A phenylalanine in a loop of HutX, a cytosolic heme utilization carrier protein from Desulfovibrionales, offers a binder a broad, nonpolar ring to gather around. This protein is the target of the 72-residue minibinder examined here. All structures and effects described below come from a structural model and, though plausible, have not been checked by experiment.

Target sequence, possibly a single domain of the protein: MKPFEIPSSLVQDVTAAVQENPGVMLRDLAQRFGVTEGAVAQALPAEMHAFAPVEAFDRVWEAMASWQAVTVIACTPGMIMEFKGTLPGGKHGHGMFNLHAENHPLGGHFFVKDLGAICFLSKPFFGLESHSVQFYNTRGEGMCAVYVGREGRKLIDAVRDAYMALRDAVCVREEK

Starting binder sequence: MELSKELIDEMTDALLNATREEFKELLEEKIKEAEEEGDEEVAEFLKNILEQVKVSKDYGYFKSQVLRVIHD

Predicted starting complex, target first:
């Protein structure tokens, strides 16, 4: 599955950069190569990423909403919002997916019509194992990300296992 | 891996108040200390941070990511 049009040179450049520095951040590669983070994610080695069809959004979100703990990250110009806890469920309405759960502190509105890609990203984070679901818009820009939760700097095993099971269930397998 | 409160506090202060070069120097110092104490996991973690600070173009974004991981 290839949600974005990317040049073949980007695949070569990103692969070389990751081989040299497995922990290089997607933000840095996007700036270096003048592309979006979604384009960089698509150009990663096959073992570091997998795409689910955007039609799997409800299934993916519902599964993550059952996980013990996550970190939700949203970046805007001038701000990075980080929420550690559980992911709330939601309901479709008014052309959006509206985040809401009884007594849950995190709310919001996901403009699902803008969703272009769902990426299961598995790439080192300062040498630590890291797994996330990245939501990119149709242009390849980050909408938000949901990271497997940690206790300290160690991934919660049950959440890591649930992540892997979800990825295997919804993602299109890529041959190397 | 456990980070001491002292280490977290020193890194936080440097990320907020010092230059990129001063933060790199702090990392080099703390890596050496961790190695001398036999704290191989901490040393490796700090080396990974040092590797990224050397190549990061957006230092503000880099700082936010380090602050997130050390306060996990």

The phenylalanine is the target's Phe126, and side chains from the binder's third and fourth helices surround it. Target Met25 and Phe125 extend the nonpolar surface, while Asn21, Arg27, Asp28, Glu82, Lys84, Arg150 and Arg153 offer polar groups. Each candidate carries replacements in the binder and is compared with the running best, which at first is the starting design.

## Candidate 1: positions 48 and 68

The first candidate combines Asn48Leu and Arg68Leu. Asn48, in helix 3, rests against target Phe126 and Gly127. Arg68, in helix 4, lies along target Ile73 and Phe125 and forms a salt bridge with Glu82.

The predicted outcome is a large loss of binding, and the model cannot place the binder reliably. Leucine has neither arginine's reach nor its charge, so loss of the salt bridge is a plausible cause, although Leu48 may contribute.

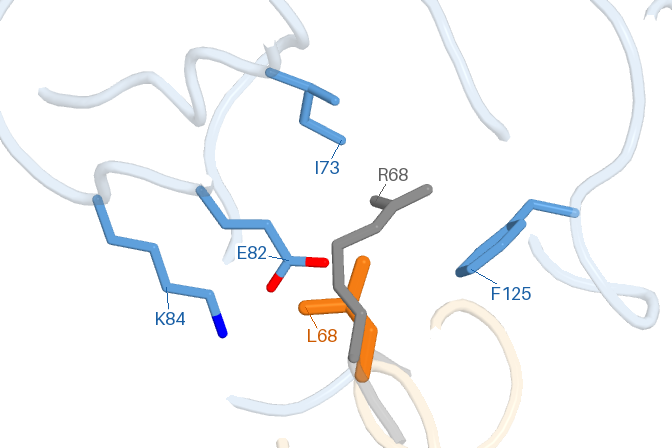
Arg68Leu is shown beside target Ile73, Glu82, Lys84 and Phe125, with the old side chain gray, the new one orange and the target's residues blue. Each close-up shows one of several predicted models, with close polar atoms joined by dashes; the text goes by what most predictions agree on, which may be fewer bonds.

## Candidate 2: positions 48 and 62

Asn48Asp places a charge where the amide meets target Phe126 and Gly127. Phe62Arg replaces a helix 4 ring that also touches Phe126.

Relative to the running best, the pair is predicted to make a poorer binder. Asp48 keeps only the Phe126 contact. Arg62 lies against target Met25 and Phe126 and hydrogen-bonds to the backbone of Gly23. That new bond may not repay the cost of bringing charged groups onto a nonpolar surface.

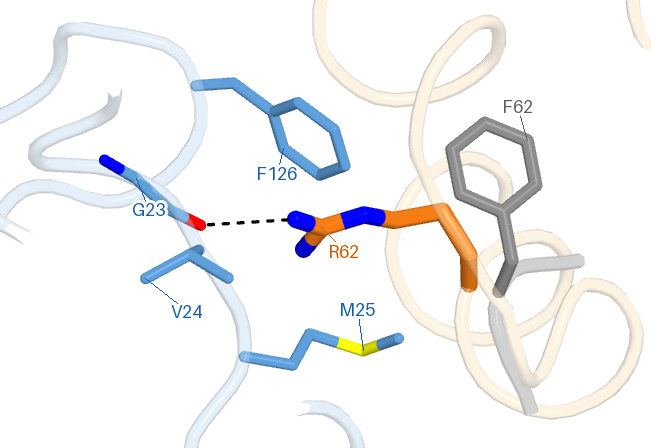
Phe62Arg is shown with target Gly23, Val24, Met25 and Phe126.

## Candidate 3: positions 62 and 65

Phe62Asp again removes the ring beside target Phe126. Gln65Leu alters a residue one turn along the helix that touches target Met25, Phe125 and Phe126.

What these replacements do, in the model, is reduce binding sharply, leaving no dependable arrangement of the complex. Burying a short carboxylate beside an aromatic ring is probably costly, but its effect cannot be separated from that of branched Leu65.

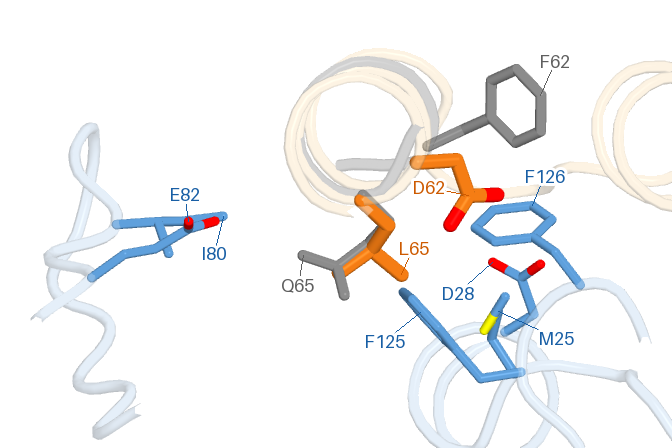
Gln65Leu and Phe62Asp are shown with target Met25, Asp28, Ile80, Glu82, Phe125 and Phe126.

## Candidate 4: positions 68 and 72

Arg68Ile replaces the partner of target Glu82, and Asp72Ser changes the binder's last residue. Asp72 forms salt bridges with target Lys84 and Arg150, touches Gly152 and makes a backbone hydrogen bond to Arg153.

The computed effect on binding, judged against the running best, is a reduction. Ile68 still touches Glu82, but without a salt bridge, and no longer reaches target Ile73 or Phe125. Ser72 only grazes Lys84, Gly152 and Arg153. Both positions give up charge pairing, so either could explain the decline.

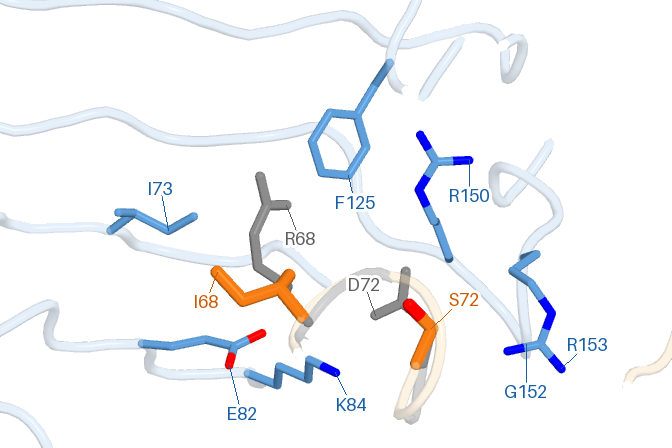
Arg68Ile and Asp72Ser are shown with target Ile73, Glu82, Lys84, Phe125, Arg150, Gly152 and Arg153.

## Candidate 5: positions 61 and 71

Tyr61His and His71Ile both fall in helix 4. Tyr61 spans target Met25, Arg27 and Ile80, whereas His71 merely brushes Lys84 and Arg153.

Following these replacements, the target is expected to be bound far worse than by the running best, and the binder's placement becomes uncertain. Histidine is smaller and more polar than tyrosine and may cover that patch poorly. This makes position 61 the likelier cause, without clearing position 71.

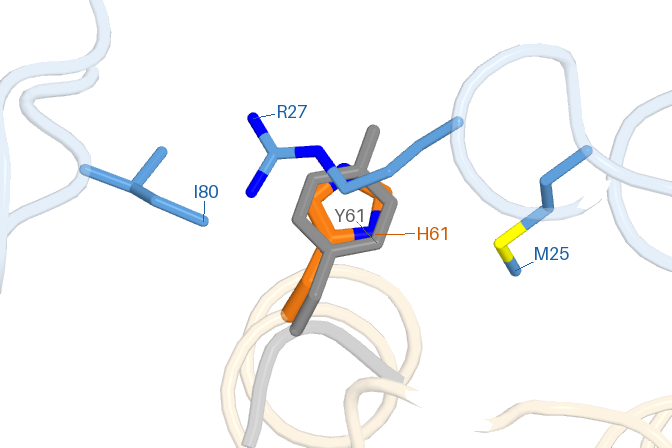
Tyr61His is shown with target Met25, Arg27 and Ile80.

## Candidate 6: positions 49 and 56

Ile49Tyr enlarges a helix 3 side chain that presses against target Phe126. Ser56His enlarges a loop residue that lies just within reach of target Asp28.

For this variant, the predicted affinity declines steeply, and no trustworthy complex emerges. Either ring might crowd a space suited to the smaller original residue, but there are no reliable new contacts to confirm this.

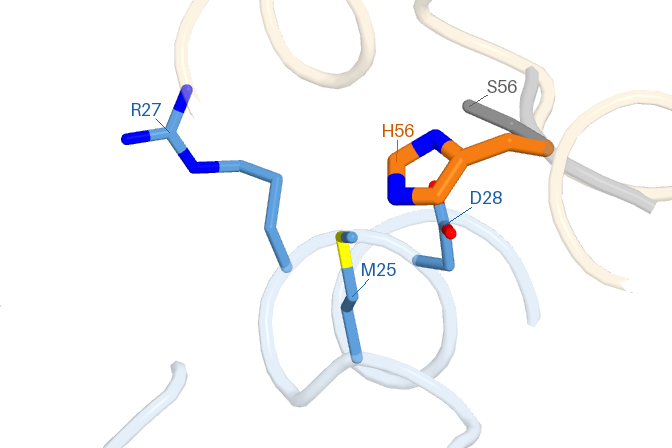
Ser56His, with the variant laid onto the earlier design's pose, is shown with target Met25, Arg27 and Asp28.

## Candidate 7: positions 52 and 68

Gln52Glu is paired with Arg68Ile, which again removes the arginine facing target Glu82. Gln52, in helix 3, hydrogen-bonds to target Asn21 and touches Gly23 and Phe126.

The modelled outcome is a loss of binding. Glu52 retains the Asn21 bond and adds one to the backbone of target Val24, but its negative charge sits close to target Asp28. Ile68 makes a backbone hydrogen bond to target Lys84 while forfeiting the salt bridge. Repulsion and lost charge pairing probably outweigh the added bonds. Every candidate lacking Arg68 has fared worse, though always with a second replacement present.

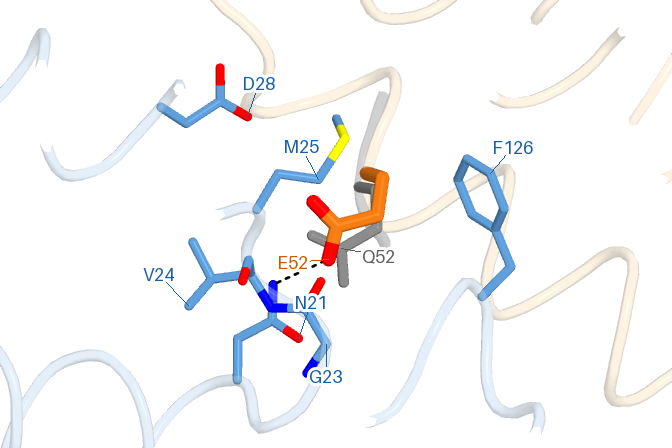
Gln52Glu is shown with target Asn21, Gly23, Val24, Met25, Asp28 and Phe126.

## Candidate 8: positions 52 and 56

Gln52Leu and Ser56Leu put hydrocarbon in place of the amide bonded to target Asn21 and the hydroxyl near target Asp28.

Relative to the running best, the result is a much poorer predicted binder, with no well-defined position on the target. Leucine side chains cannot form hydrogen bonds and may leave this polar edge unsatisfied. Together with the previous candidate, this suggests that position 52 suits a polar but uncharged residue.

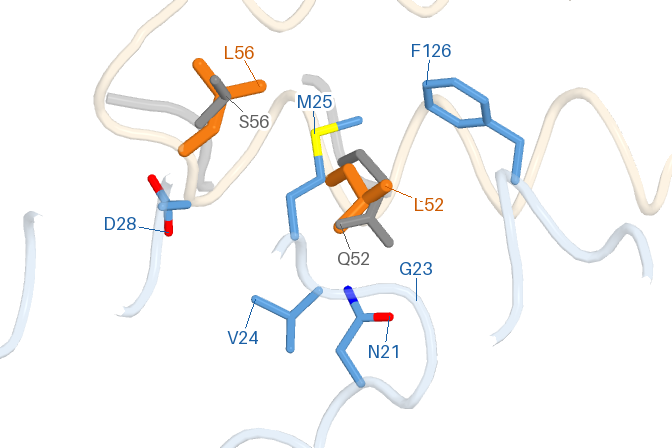
Gln52Leu and Ser56Leu are shown with target Asn21, Gly23, Val24, Met25, Asp28 and Phe126.

## Candidate 9: positions 49 and 70

Ile49Leu moves the branch point of a side chain touching target Phe126. Ile70Trp adds bulk at a residue whose link to the target is a backbone hydrogen bond with Arg153.

What the pair is predicted to do is reduce binding greatly, and the model settles on no convincing complex. Tryptophan might disturb the end of helix 4, or position 49 might need isoleucine's particular shape. The contacts do not decide between these explanations.

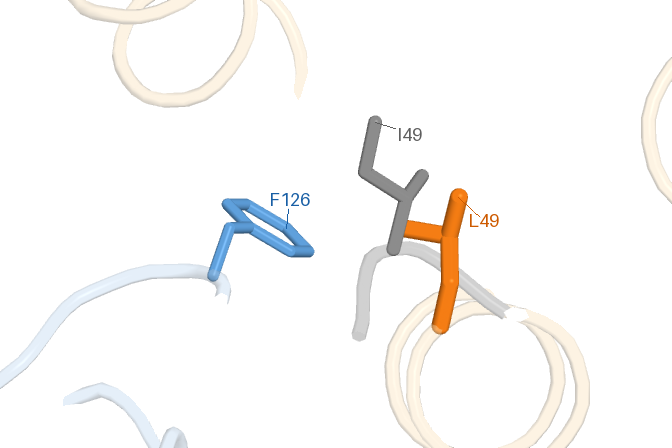
Ile49Leu is shown with target Phe126.

## Candidate 10: positions 65 and 72

Gln65His introduces a ring where glutamine meets target Met25, Phe125 and Phe126. Asp72Ser removes the side-chain charge that pairs with target Lys84 and Arg150.

The expected effect on binding, against the running best, is a large reduction, and the docking is again unreliable. Neither leucine nor histidine has been accommodated at position 65, perhaps because a slender, flexible side chain fits best there. Both were tested alongside other replacements, so this remains an inference.

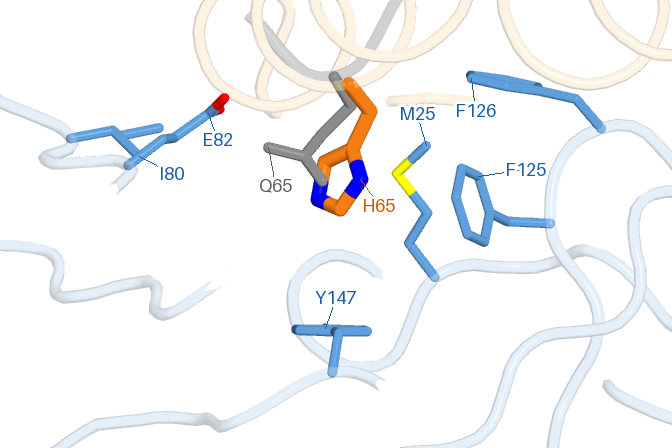
Gln65His is shown with target Met25, Ile80, Glu82, Phe125, Phe126 and Tyr147.

## Candidate 11: positions 69 and 72

Val69Ala shortens a helix 4 residue that touches target Phe125 and Phe126 and makes a backbone hydrogen bond to Arg153. Asp72Ser again replaces the partner of target Lys84 and Arg150.

Following these replacements, the target is predicted to be bound better than by the running best, and both are carried forward. Ala69 preserves valine's contacts, while Ser72 keeps only the one with target Gly152. Binder Phe45 now reaches Phe126 and binder Phe62 reaches Met25, although Gln65 loses touch with Phe125.

A smaller residue may let the helices settle differently around Phe126. The Asp72 salt bridges appear dispensable in this setting, which shifts suspicion in candidates 4 and 10 toward Arg68Ile and Gln65His.

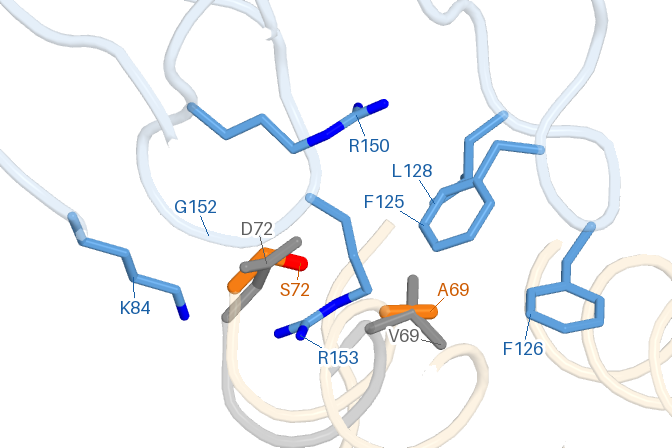
Val69Ala and Asp72Ser are shown with target Lys84, Phe125, Phe126, Leu128, Arg150, Gly152 and Arg153.

## Candidate 12: positions 62 and 63

Phe62Val shrinks the residue now touching target Met25 and Phe126. Lys63Ala trims a neighbor that has no lasting contact with the target.

For this variant, the computed affinity improves, and it becomes the running best. Val62 only skims Met25 and Phe126, and Ala63 stays clear of the target. Binder Phe45 gains a contact with target Arg153, while Ala69 loses its backbone bond to that residue.

These contacts do not readily explain the gain. Valine keeps position 62 nonpolar, unlike the earlier arginine and aspartate, and alanine may stabilize the helix, but neither is tested alone.

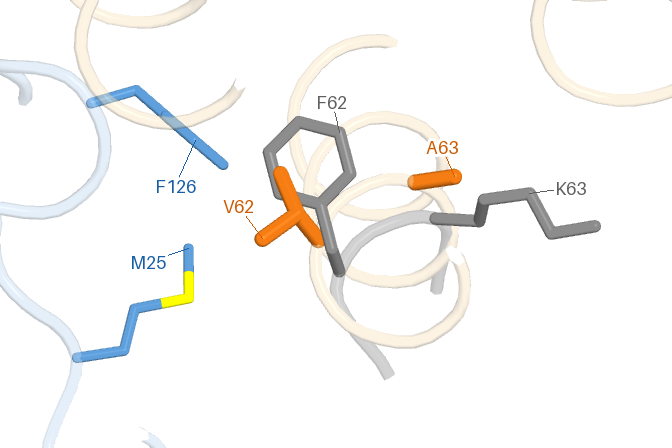
Phe62Val and Lys63Ala are shown with target Met25 and Phe126.

## Candidate 13: positions 51 and 55

Glu51Ile and Val55Ala alter helix 3 residues that, in the running best, make only glancing contact with target Asn21.

The predicted outcome is a gain in binding, and both replacements are kept. Ile51 and Ala55 remain just as marginal to Asn21, but binder Val62 now sits firmly against target Met25 and Phe126. The benefit may therefore be indirect, arising from a small change in how the helices are seated.

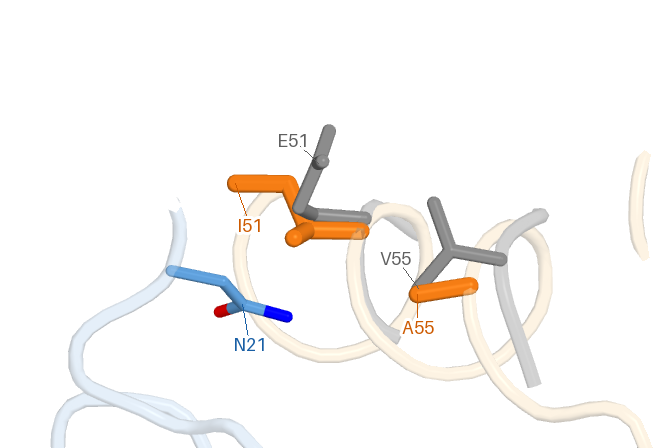
Glu51Ile and Val55Ala are shown with target Asn21.

## Candidate 14: positions 26 and 69

Leu26Phe changes a helix 2 residue with no persistent target contact. Ala69Val restores the original side chain beside target Phe125 and Phe126.

Relative to the running best, the pair gives an essentially equivalent predicted binder and is not adopted. Phe26 remains away from the target. Val69 touches both rings and recovers the backbone bond to target Arg153, and binder Gln65 regains Phe125, but Val62 loses its contacts with Met25 and Phe126. These shifts may cancel, suggesting that position 69 accepts either small nonpolar residue.

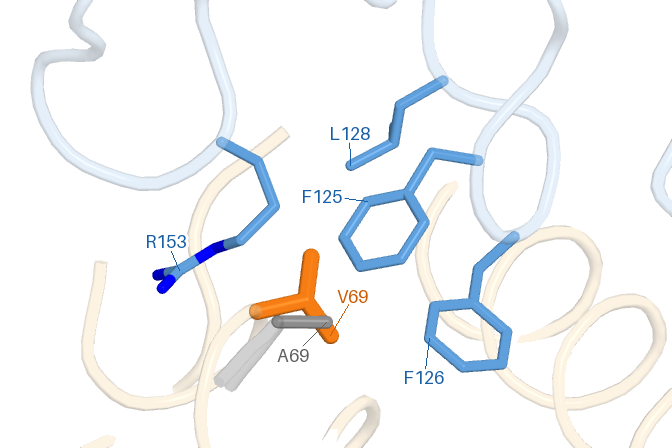
Ala69Val is shown with target Phe125, Phe126, Leu128 and Arg153.

## Candidate 15: positions 45 and 69

Phe45Asn replaces a helix 3 ring that touches target Phe126, Leu128 and Arg153. Ala69Glu introduces a charge beside target Phe125 and Phe126.

What this combination does, by prediction, is reduce binding severely. Asn45 retains only the Arg153 contact. Glu69 still touches both rings and forms a salt bridge with target Arg150, to which binder Ser72 also hydrogen-bonds. Meanwhile, binder Val62 draws away from target Met25 and Phe126. The new polar links probably cannot compensate for the lost nonpolar cover around Phe126.

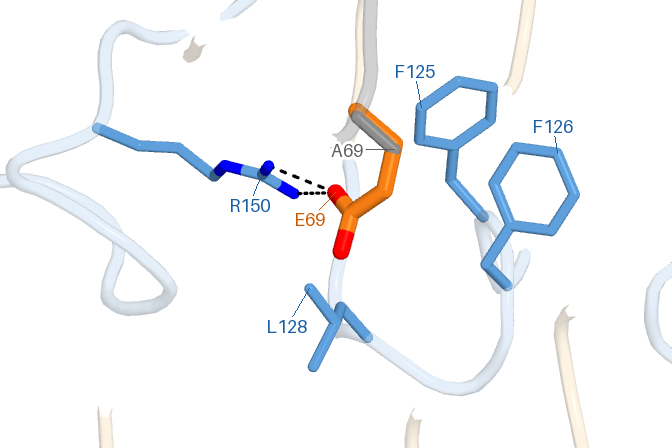
Ala69Glu is shown with target Phe125, Phe126, Leu128 and Arg150.

## The resulting design

The best design overall is candidate 13, which carries Glu51Ile, Val55Ala, Phe62Val, Lys63Ala, Val69Ala and Asp72Ser. It is predicted to bind far better than the starting design, and its interface is modelled with confidence.

Final binder sequence: MELSKELIDEMTDALLNATREEFKELLEEKIKEAEEEGDEEVAEFLKNILIQVKASKDYGYVASQVLRAIHS

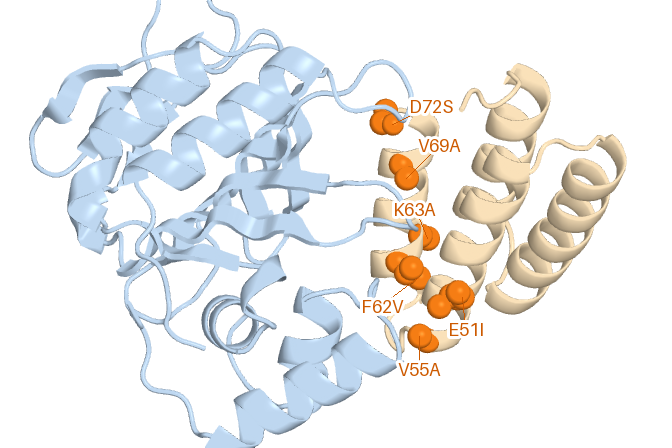
The whole final complex is shown with the target pale blue, the binder pale orange and the side chains that differ from the start as orange spheres.

## What the target asks of a binder

The predictions favor a largely nonpolar collar around target Phe126. The binder supplies it with an aromatic ring at position 45, isoleucine at 49 and compact side chains at 62, 66 and 69, completed by the neutral amides of Asn48 and Gln65. Tyr61 extends the cover across target Met25, Arg27 and Ile80.

Around this collar, the favored design matches polar groups to their partners. Binder Arg68 pairs with target Glu82, and binder Asp58 with target Arg27. Binder Gln52 and Ser56 hydrogen-bond to target Asn21 and Asp28, respectively. The binder's last three residues form hydrogen bonds involving backbone atoms with target Arg153, Lys84 and Gly152, and position 72 needs no charged side chain.

The predictions disfavor charges at binder positions 48, 62 and 69, an acid at 52 near target Asp28, greater bulk at 49, 56 or 70, and the loss of Phe45, Tyr61, Gln65 or Arg68. Because the replacements were made in pairs, each of these preferences is an inference. Taken together, they favor a close, uncrowded fit around Phe126 over extra hydrogen bonds or salt bridges gained at its expense.